Q: A lone arginine stands out in this largely acidic site on the BAH domain of the Drosophila histone-lysine N-methyltransferase Ash1. What suits an antibody Fv here?

Target: KVLPTKKHTYETIGAIDYQECDIFRVEHLWKNELGKRFIFGHHFLRPHETFHEPSRRFYPNEVVRVSLYEVVPIELVIGRCWVLDRTTFCKGRPMECNDEDHCYICELRVDKTARFFSKAK

Starting Fv: VH: EVQLVESGGGLVKPGGSLRLSCAASGFIILSKHMHWVRQTPEKRLEWVATISPYESKTYFPDSVKGRFTISRDNAKNSLYLQMNSLRAEDTAVYYCARDSGSGSFFIYYKMTVWGQGTTVTVSS VL: DIVMTQTPLSLSVTPGQPASISCKSSQRLQDSDGVSYLNWYLQKPGQSPQLLIYYALMRYSGVPDRFSGSGSGTDFTLKISRVEAEDVGVYYCMQALQLPLTFGGGTKVEIK

Computed backbone of the complex, before any changes:
Amino acid sequence: KVLPTKKHTYETIGAIDYQECDIFRVEHLWKNELGKRFIFGHHFLRPHETFHEPSRRFYPNEVVRVSLYEVVPIELVIGRCWVLDRTTFCKGRPMECNDEDHCYICELRVDKTARFFSKAK
Amino acid sequence: EVQLVESGGGLVKPGGSLRLSCAASGFIILSKHMHWVRQTPEKRLEWVATISPYESKTYFPDSVKGRFTISRDNAKNSLYLQMNSLRAEDTAVYYCARDSGSGSFFIYYKMTVWGQGTTVTVSS
Amino acid sequence: DIVMTQTPLSLSVTPGQPASISCKSSQRLQDSDGVSYLNWYLQKPGQSPQLLIYYALMRYSGVPDRFSGSGSGTDFTLKISRVEAEDVGVYYCMQALQLPLTFGGGTKVEIK
């Protein structure tokens, strides 16, 4: 009935476009009594989804980690993406990532109110 | 590209009903908070309805509560506004709008994508 | 309901000159988090509204930096440092603190 997985992936949600999709870390897969499938994990936030100071600057493809967990219907998943720290991103993309794949930089996390930033890790 | 296109507006007599449609492209409509906002002939903007992602919780101002319902059809990737017991004051251009944000934790009320609007006229 | 009052109702501005629009709310729009839940929209002639400023201070993506928002509590201002022809339209503030969401009456900006 429930099919959890221990291995996580990064997935794009809700839209194909690089700038319009949501970025989600999948930690578990679930199936309900009716066979409907879901993912469990947390979103990353885009800078405009946080309450950052107006003067703070972000990389164009930067996202911010937040530990807010949610169950999302699996039909919203569009595809795999990569979320890398800046050092890894600058060294090159993973072997599995082609030029058209969604790659994002994550340097920061925010608290559950999306207001207080700290280093991710 | 992300687009919203409204349709279904028209002329209707007081007490009548209309169903407005909003077709979404470039994103999956179930993933976002969606709103209806109307603009009166006097150019005032009025919030009309909100629907949450996934669970489809709905919210309305008192002026339309009980008369309007908001829903979506994920197969057609479309948002609907069912308007019943229409009154002259419901005459307006009706816009659908997409809220910003990921998931259901925050309703940001930042309407970043708007349709072009569909006109509803309630007149004898 | 939170009443939003905009002034002036209209502005006639020489191109290149600054413009300032005021929005006042009937109650504070600042929550315990320090954020002021006040958004600004522009509706250009023949178009639907578009977001300019969110949470009083934040410029939305793609909005030119000649637009800036300020204020807190109940008094808010939208400034355009140098008005251009493309800035013509009606500006609306909206409170995003609580339902029902409510808009100001609009300020029409014209070029003279």

A: Every structure and outcome here is predicted, with no experimental check. H: and L: mark the binder's heavy and light chains, numbered sequentially, and target residues have no prefix. Each step edits the reference, the best design so far.

Q: Should I worry about H:p.Gly103Thr, H:p.Phe105Gly and H:p.Lys110Gln? In heavy CDR3, the glycine grazes Asp22, His43 and Glu70, the phenylalanine covers Leu68 through Glu70, and the lysine hydrogen-bonds to His48's backbone.

A: Yes, binding is predicted to worsen. H:Thr103 hydrogen-bonds to His43 and Glu70, but apparently cannot offset the lost packing and backbone bond.

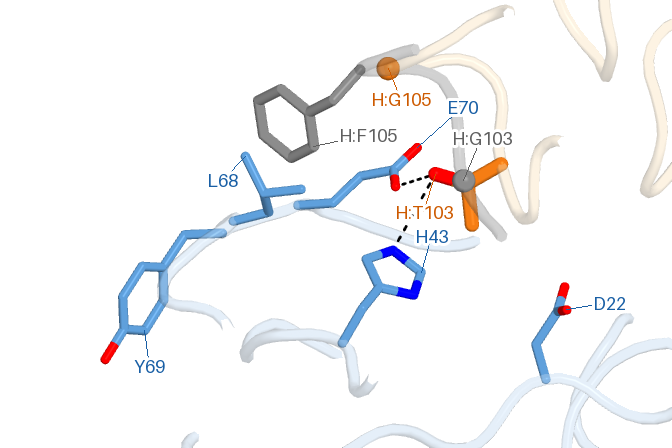
H:p.Gly103Thr and H:p.Phe105Gly near His43 and Glu70, with old side chains gray, new ones orange and target residues blue. Only one of the repeated predictions is pictured each time, with dashes for its possible hydrogen bonds; only those that persist from model to model count as bonds in the text.

Q: Do H:p.Tyr54Ile, H:p.Lys110Asn and L:p.Tyr37Glu do anything? H:Tyr54 touches Val72, Pro73 and Leu76, the lysine holds His48, and L:Tyr37 meets Phe51 and Arg115.

A: Yes, they weaken predicted binding. H:Ile54 misses Val72, H:Asn110 loses contact, and L:Glu37 only skims its neighbors. The shorter side chains may lack reach.

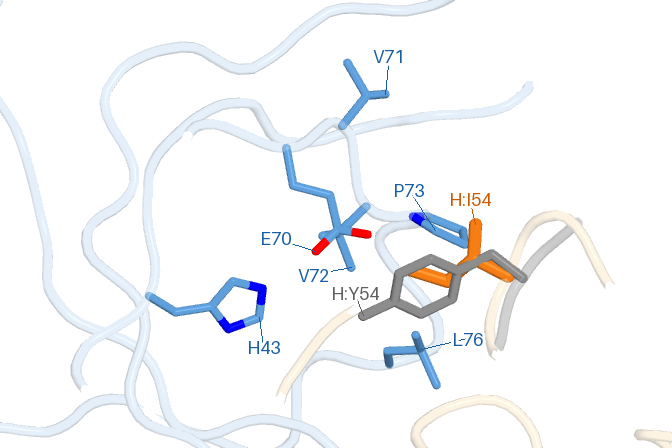
H:p.Tyr54Ile near Val72, Pro73 and Leu76.

Q: What's the verdict on H:p.Phe27Ile, where the CDR1 ring brushes Gly14 and Ala15?

A: Unfavorable: weaker predicted binding. Isoleucine settles against Ala15, but H:Tyr54 leaves Val72 and Pro73, suggesting the ring helps position neighboring loops.

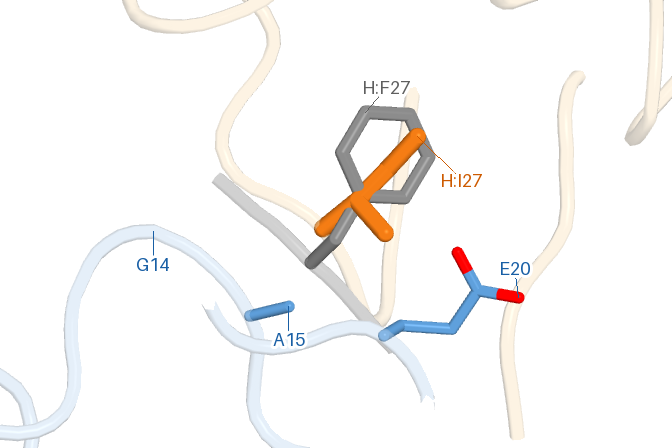
H:p.Phe27Ile beside Gly14 and Ala15.

Q: Good or bad: H:p.Tyr108Ser, L:p.Tyr55Met and L:p.Met58Ser? The originals contact Glu49, Phe51 and His52 through Pro54, respectively.

A: Bad, by prediction. L:Met55 keeps Phe51, but both serines largely let go, probably leaving this target loop less covered.

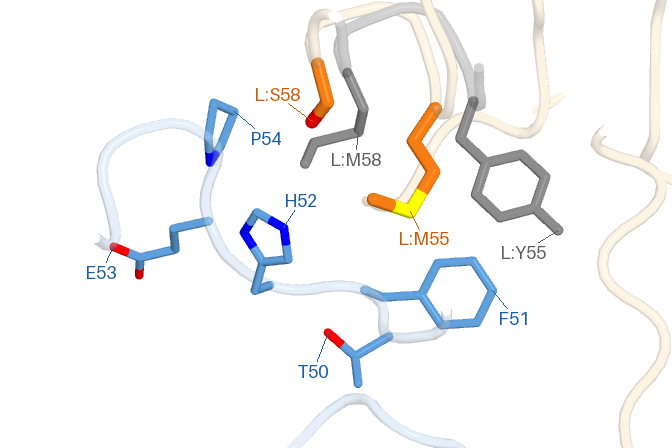
L:p.Met58Ser and L:p.Tyr55Met along Thr50 through Pro54.

Q: Do H:p.Gly101Ser, H:p.Phe105Leu and H:p.Phe106Leu weaken or strengthen the grip? The glycine skims Glu49, and both rings touch Leu68, the first also Tyr69 and Glu70.

A: They are predicted to weaken it. The leucines retain Glu70 and Leu68, but L:Asp33 loses its Arg115 salt bridge, which may contribute.

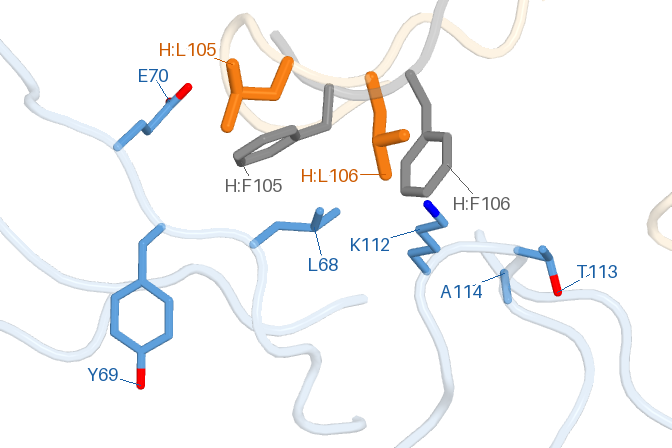
H:p.Phe105Leu and H:p.Phe106Leu near Leu68 and Glu70.

Q: Are H:p.Gly26Tyr, H:p.Ser31Ile and L:p.Met58Val an improvement? The glycine grazes Ala15, the serine meets Leu76, and the methionine spans His52 through Pro54.

A: No, a predicted regression. L:Val58 keeps His52 and Pro54, but the bulkier heavy-chain residues make only glancing contact. They may displace H:Tyr54, which loses its hydrophobic patch.

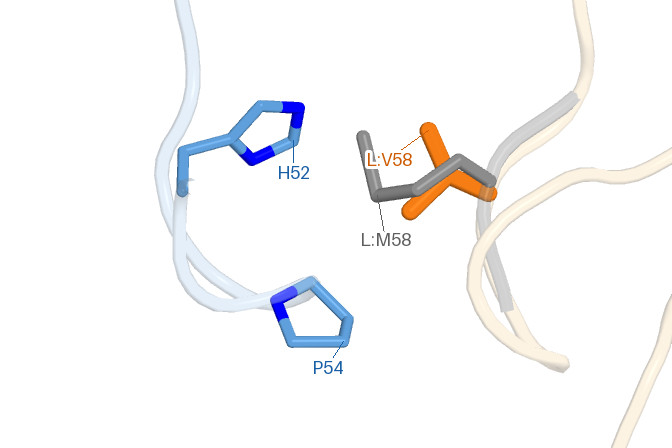
L:p.Met58Val near His52 and Pro54, with the old binder overlaid on the new pose.

Q: Might H:p.Leu30Gly, H:p.Lys32Arg and H:p.Glu55Leu wreck binding? The leucine brushes Leu76, the lysine pairs with Asp22, and the glutamate has no steady partner.

A: No, they should enhance it slightly, and this becomes the reference. H:Arg32 keeps the salt bridge and adds a hydrogen bond to Glu20's backbone. The other two add no contacts, so arginine's extra hydrogen-bond donors are a plausible but unproven cause.

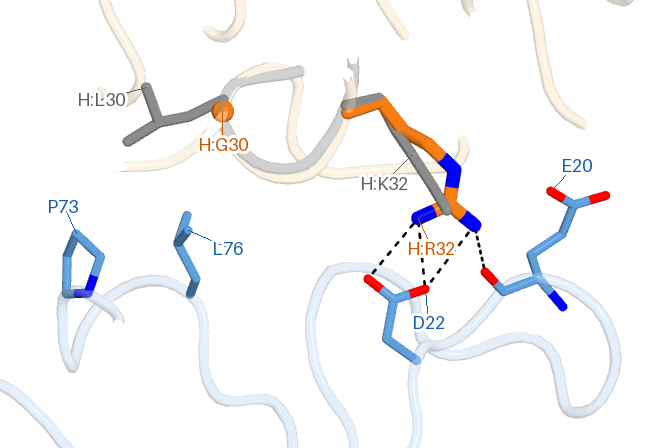
H:p.Lys32Arg and H:p.Leu30Gly with Glu20, Asp22 and Leu76.

Q: Do H:p.Gly101Asn, H:p.Phe105Met and L:p.Val35Asp change anything? The glycine skims Glu49, the phenylalanine covers Leu68 through Glu70, and the valine touches Phe51.

A: Yes, they strengthen predicted binding and join the reference. H:Asn101 rests against Glu49, H:Met105 makes a backbone hydrogen bond with Glu70, and L:Asp35 keeps Phe51 while pairing with Arg115. Matching that positive charge plausibly helps, though no edit is isolated.

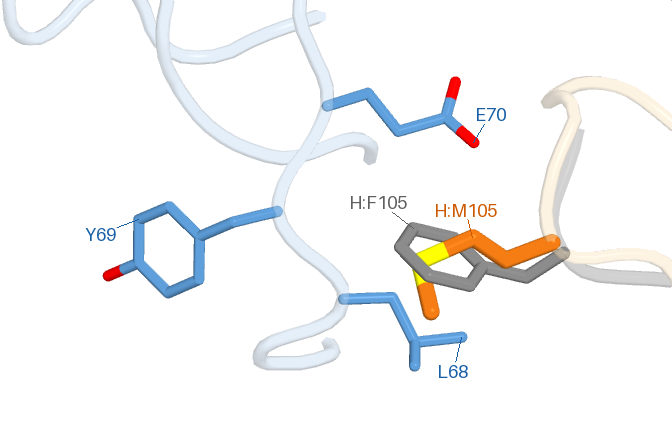
H:p.Phe105Met beside Leu68, Tyr69 and Glu70.

Q: What's the verdict on H:p.Ser56Gly, H:p.Phe106Leu and L:p.Met58Asn? Only the methionine now has a steady contact, Pro54.

A: Indifferent: no real predicted change, so the reference stays. H:Leu106 gains Leu68 while L:Asn58 releases Pro54, so gains and losses may cancel.

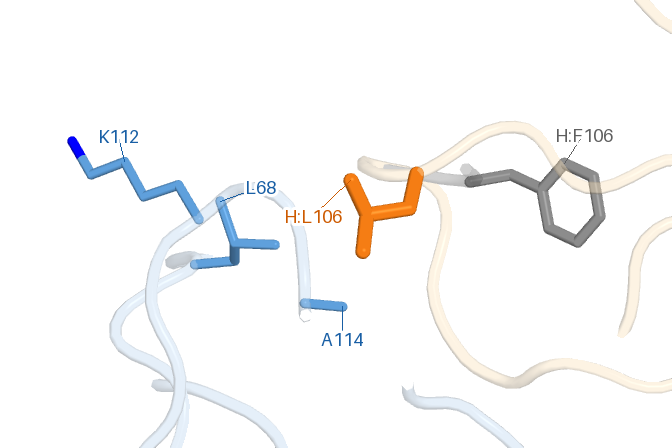
H:p.Phe106Leu near Leu68, Lys112 and Ala114.

Q: Good or bad: H:p.Gly103Thr, H:p.Met105Gly and H:p.Ile107Thr? The glycine grazes His43 and Glu70, the methionine holds Glu70, and the isoleucine lacks a partner.

A: Neither, by prediction, and none is kept. H:Thr103 nestles against His43 and Leu68, perhaps compensating as H:Gly105 gives up Glu70.

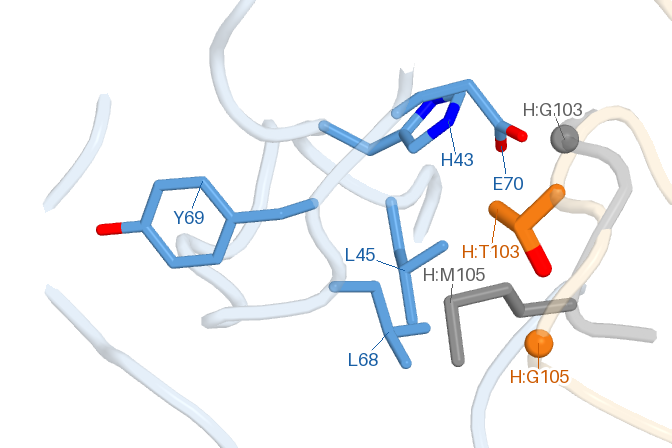
H:p.Gly103Thr and H:p.Met105Gly near His43, Leu68 and Glu70.

Q: Do H:p.Phe27Thr, H:p.Tyr54Lys and H:p.Ser104His loosen or tighten the grip? The phenylalanine brushes Gly14 and Ala15, the tyrosine bonds to His43 and covers the patch around Pro73, and the serine hydrogen-bonds to Glu70.

A: They are predicted to loosen it greatly. No reliable pose emerges, so contacts cannot explain why. Removing both rings and a small hydrogen-bonding residue may be too much.

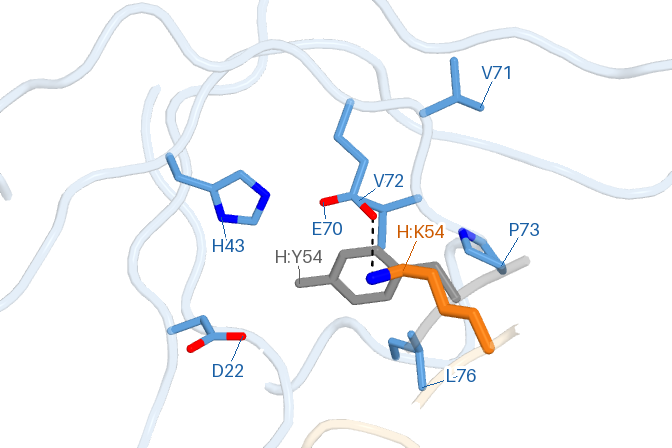
H:p.Tyr54Lys with His43, Val72, Pro73 and Leu76.

Q: Do H:p.Gly30Phe, H:p.Arg32Ser and H:p.Met105Lys improve things? The glycine skims Leu76, the arginine holds Glu20 and Asp22, and the methionine meets Glu70.

A: No, predicted binding falls sharply. The pose is too uncertain to read, though serine cannot replace the Asp22 salt bridge.

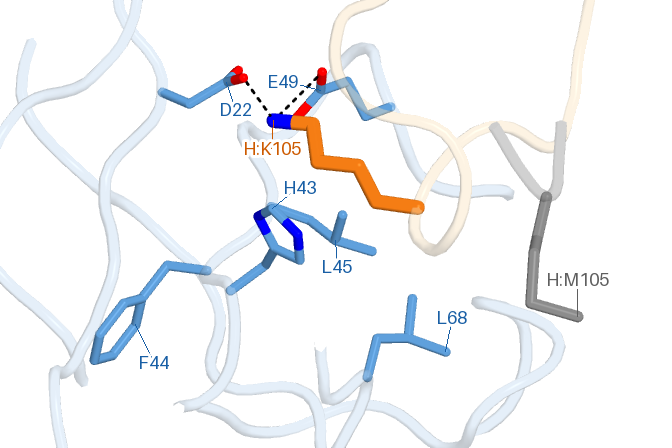
H:p.Met105Lys near Asp22, His43 and Glu49, with the old binder overlaid on the new pose.

Q: Should H:p.Ile28Val, H:p.Ser102Arg and L:p.Tyr54Leu worry me? The isoleucine meets Gly14 and Leu76, the serine touches Asp22 and hydrogen-bonds to Glu49, and the framework tyrosine leans on His48.

A: Yes, binding is predicted to worsen greatly. H:Val28 keeps its contacts, while L:Leu54 loses His48. H:Arg102 pairs with Asp22 and Glu49 but approaches Arg46, so crowding and repulsion may outweigh the salt bridges.

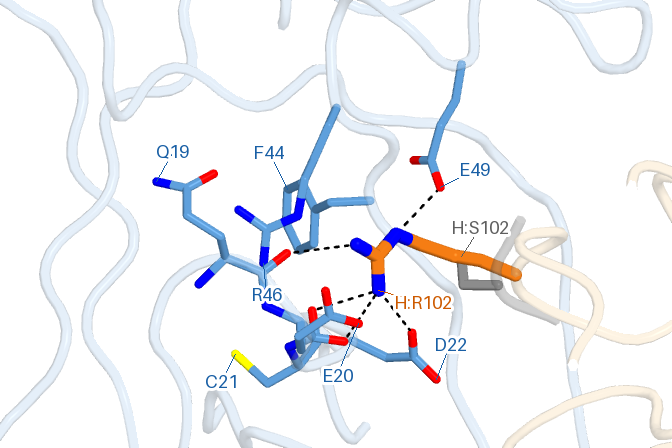
H:p.Ser102Arg among Asp22, Arg46 and Glu49.

Q: Does H:p.Ile28Tyr do anything? This CDR1 isoleucine touches Leu76 and bonds backbone to backbone with Gly14.

A: It probably weakens predicted binding. Tyrosine keeps both and reaches Ile78, but H:Tyr54 loses its His43 bond and H:Met105 its Glu70 packing. The added bulk may shift the fit.

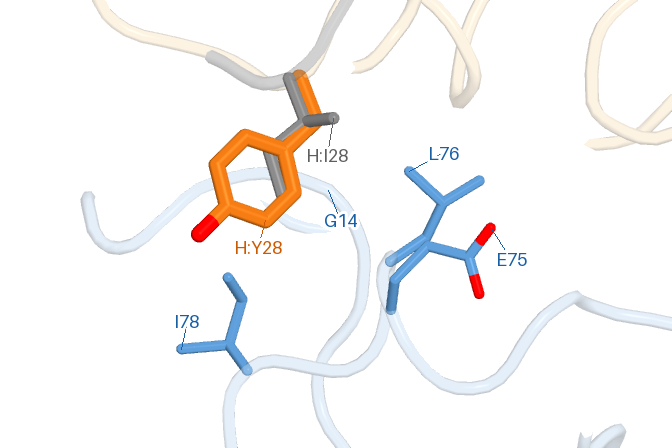
H:p.Ile28Tyr near Gly14, Leu76 and Ile78.

Q: What's the verdict on H:p.Gly30Leu, H:p.Met105Gly and H:p.Ile107Thr? The glycine grazes Leu76, the methionine holds Glu70, and the isoleucine has no lasting contact.

A: No real predicted change, so the reference stands. H:Leu30 lies against Pro73 and Leu76, possibly balancing reduced contact with Glu70.

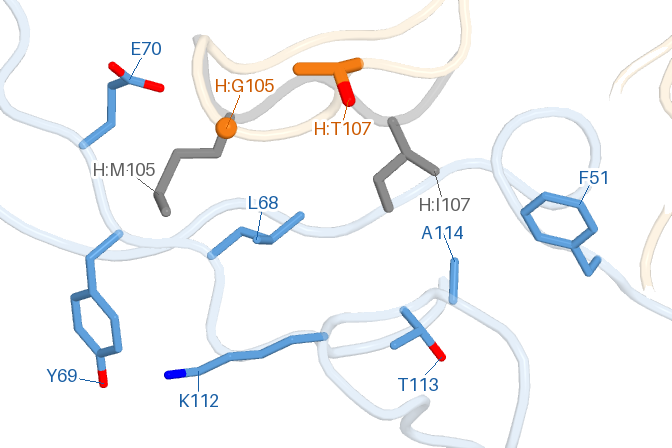
H:p.Met105Gly and H:p.Ile107Thr with Phe51, Leu68 and Glu70.

Q: Good or bad: H:p.Phe106Leu alone? That CDR3 ring has no steady target contact.

A: Slightly good, by prediction, and it is kept. Leucine has no steady contact either, but H:Tyr108 gains Phe51 and H:Lys110 another bond to His48, suggesting an indirect effect on the loop.

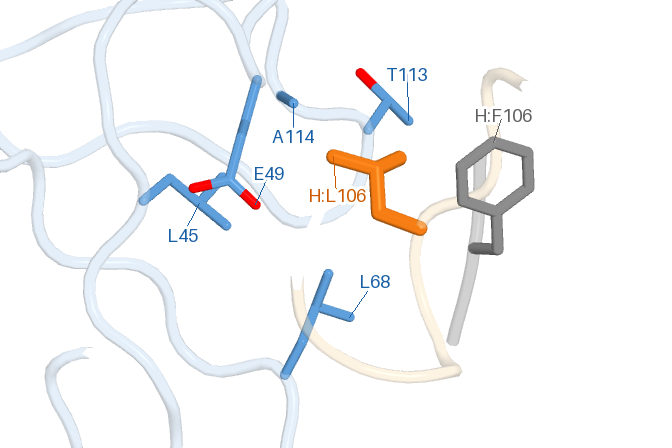
H:p.Phe106Leu with Leu45, Glu49 and Leu68.

Q: Which design comes out best?

A: The one carrying H:p.Leu30Gly, H:p.Lys32Arg, H:p.Glu55Leu, H:p.Gly101Asn, H:p.Phe105Met, H:p.Phe106Leu and L:p.Val35Asp. Its predicted binding is far better than the start's, with moderate confidence in the interface.

Sequence: VH: EVQLVESGGGLVKPGGSLRLSCAASGFIIGSRHMHWVRQTPEKRLEWVATISPYLSKTYFPDSVKGRFTISRDNAKNSLYLQMNSLRAEDTAVYYCARDSNSGSMLIYYKMTVWGQGTTVTVSS VL: DIVMTQTPLSLSVTPGQPASISCKSSQRLQDSDGDSYLNWYLQKPGQSPQLLIYYALMRYSGVPDRFSGSGSGTDFTLKISRVEAEDVGVYYCMQALQLPLTFGGGTKVEIK

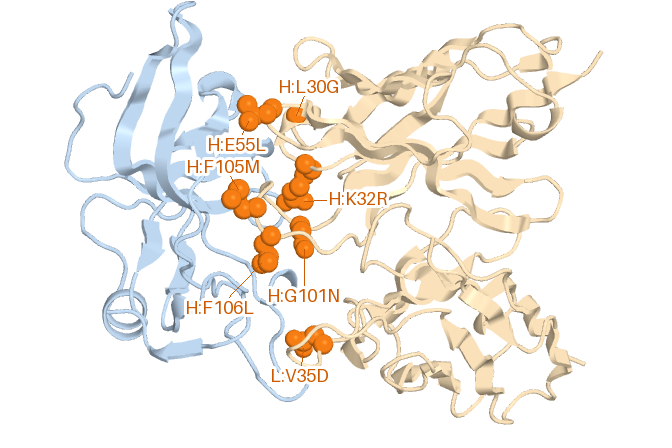
The final complex, target pale blue and binder pale orange, with changed side chains as orange spheres.

Q: What does this target want from a binder?

A: The predictions favor locally matched charges: H:Arg32 and H:Arg98 facing Asp22 and Glu20, and L:Asp31, L:Asp33 and L:Asp35 around Arg115. They favor H:Tyr54 between His43 and the Pro73 patch, aliphatic H:Ile28 against Leu76, and L:Tyr37, L:Tyr55 and H:Tyr108 around Phe51. Small, polar H:Ser102 and H:Ser104 suit Glu49 and Glu70, while long H:Lys110 reaches His48.

Heavy positions 30, 105 and 107 appear more tolerant. The predictions argue against replacing the H:Phe27 ring, probably against enlarging H:Ile28, and against bulky positive residues near Arg46. Most edits come in groups, so these individual preferences remain largely inferences.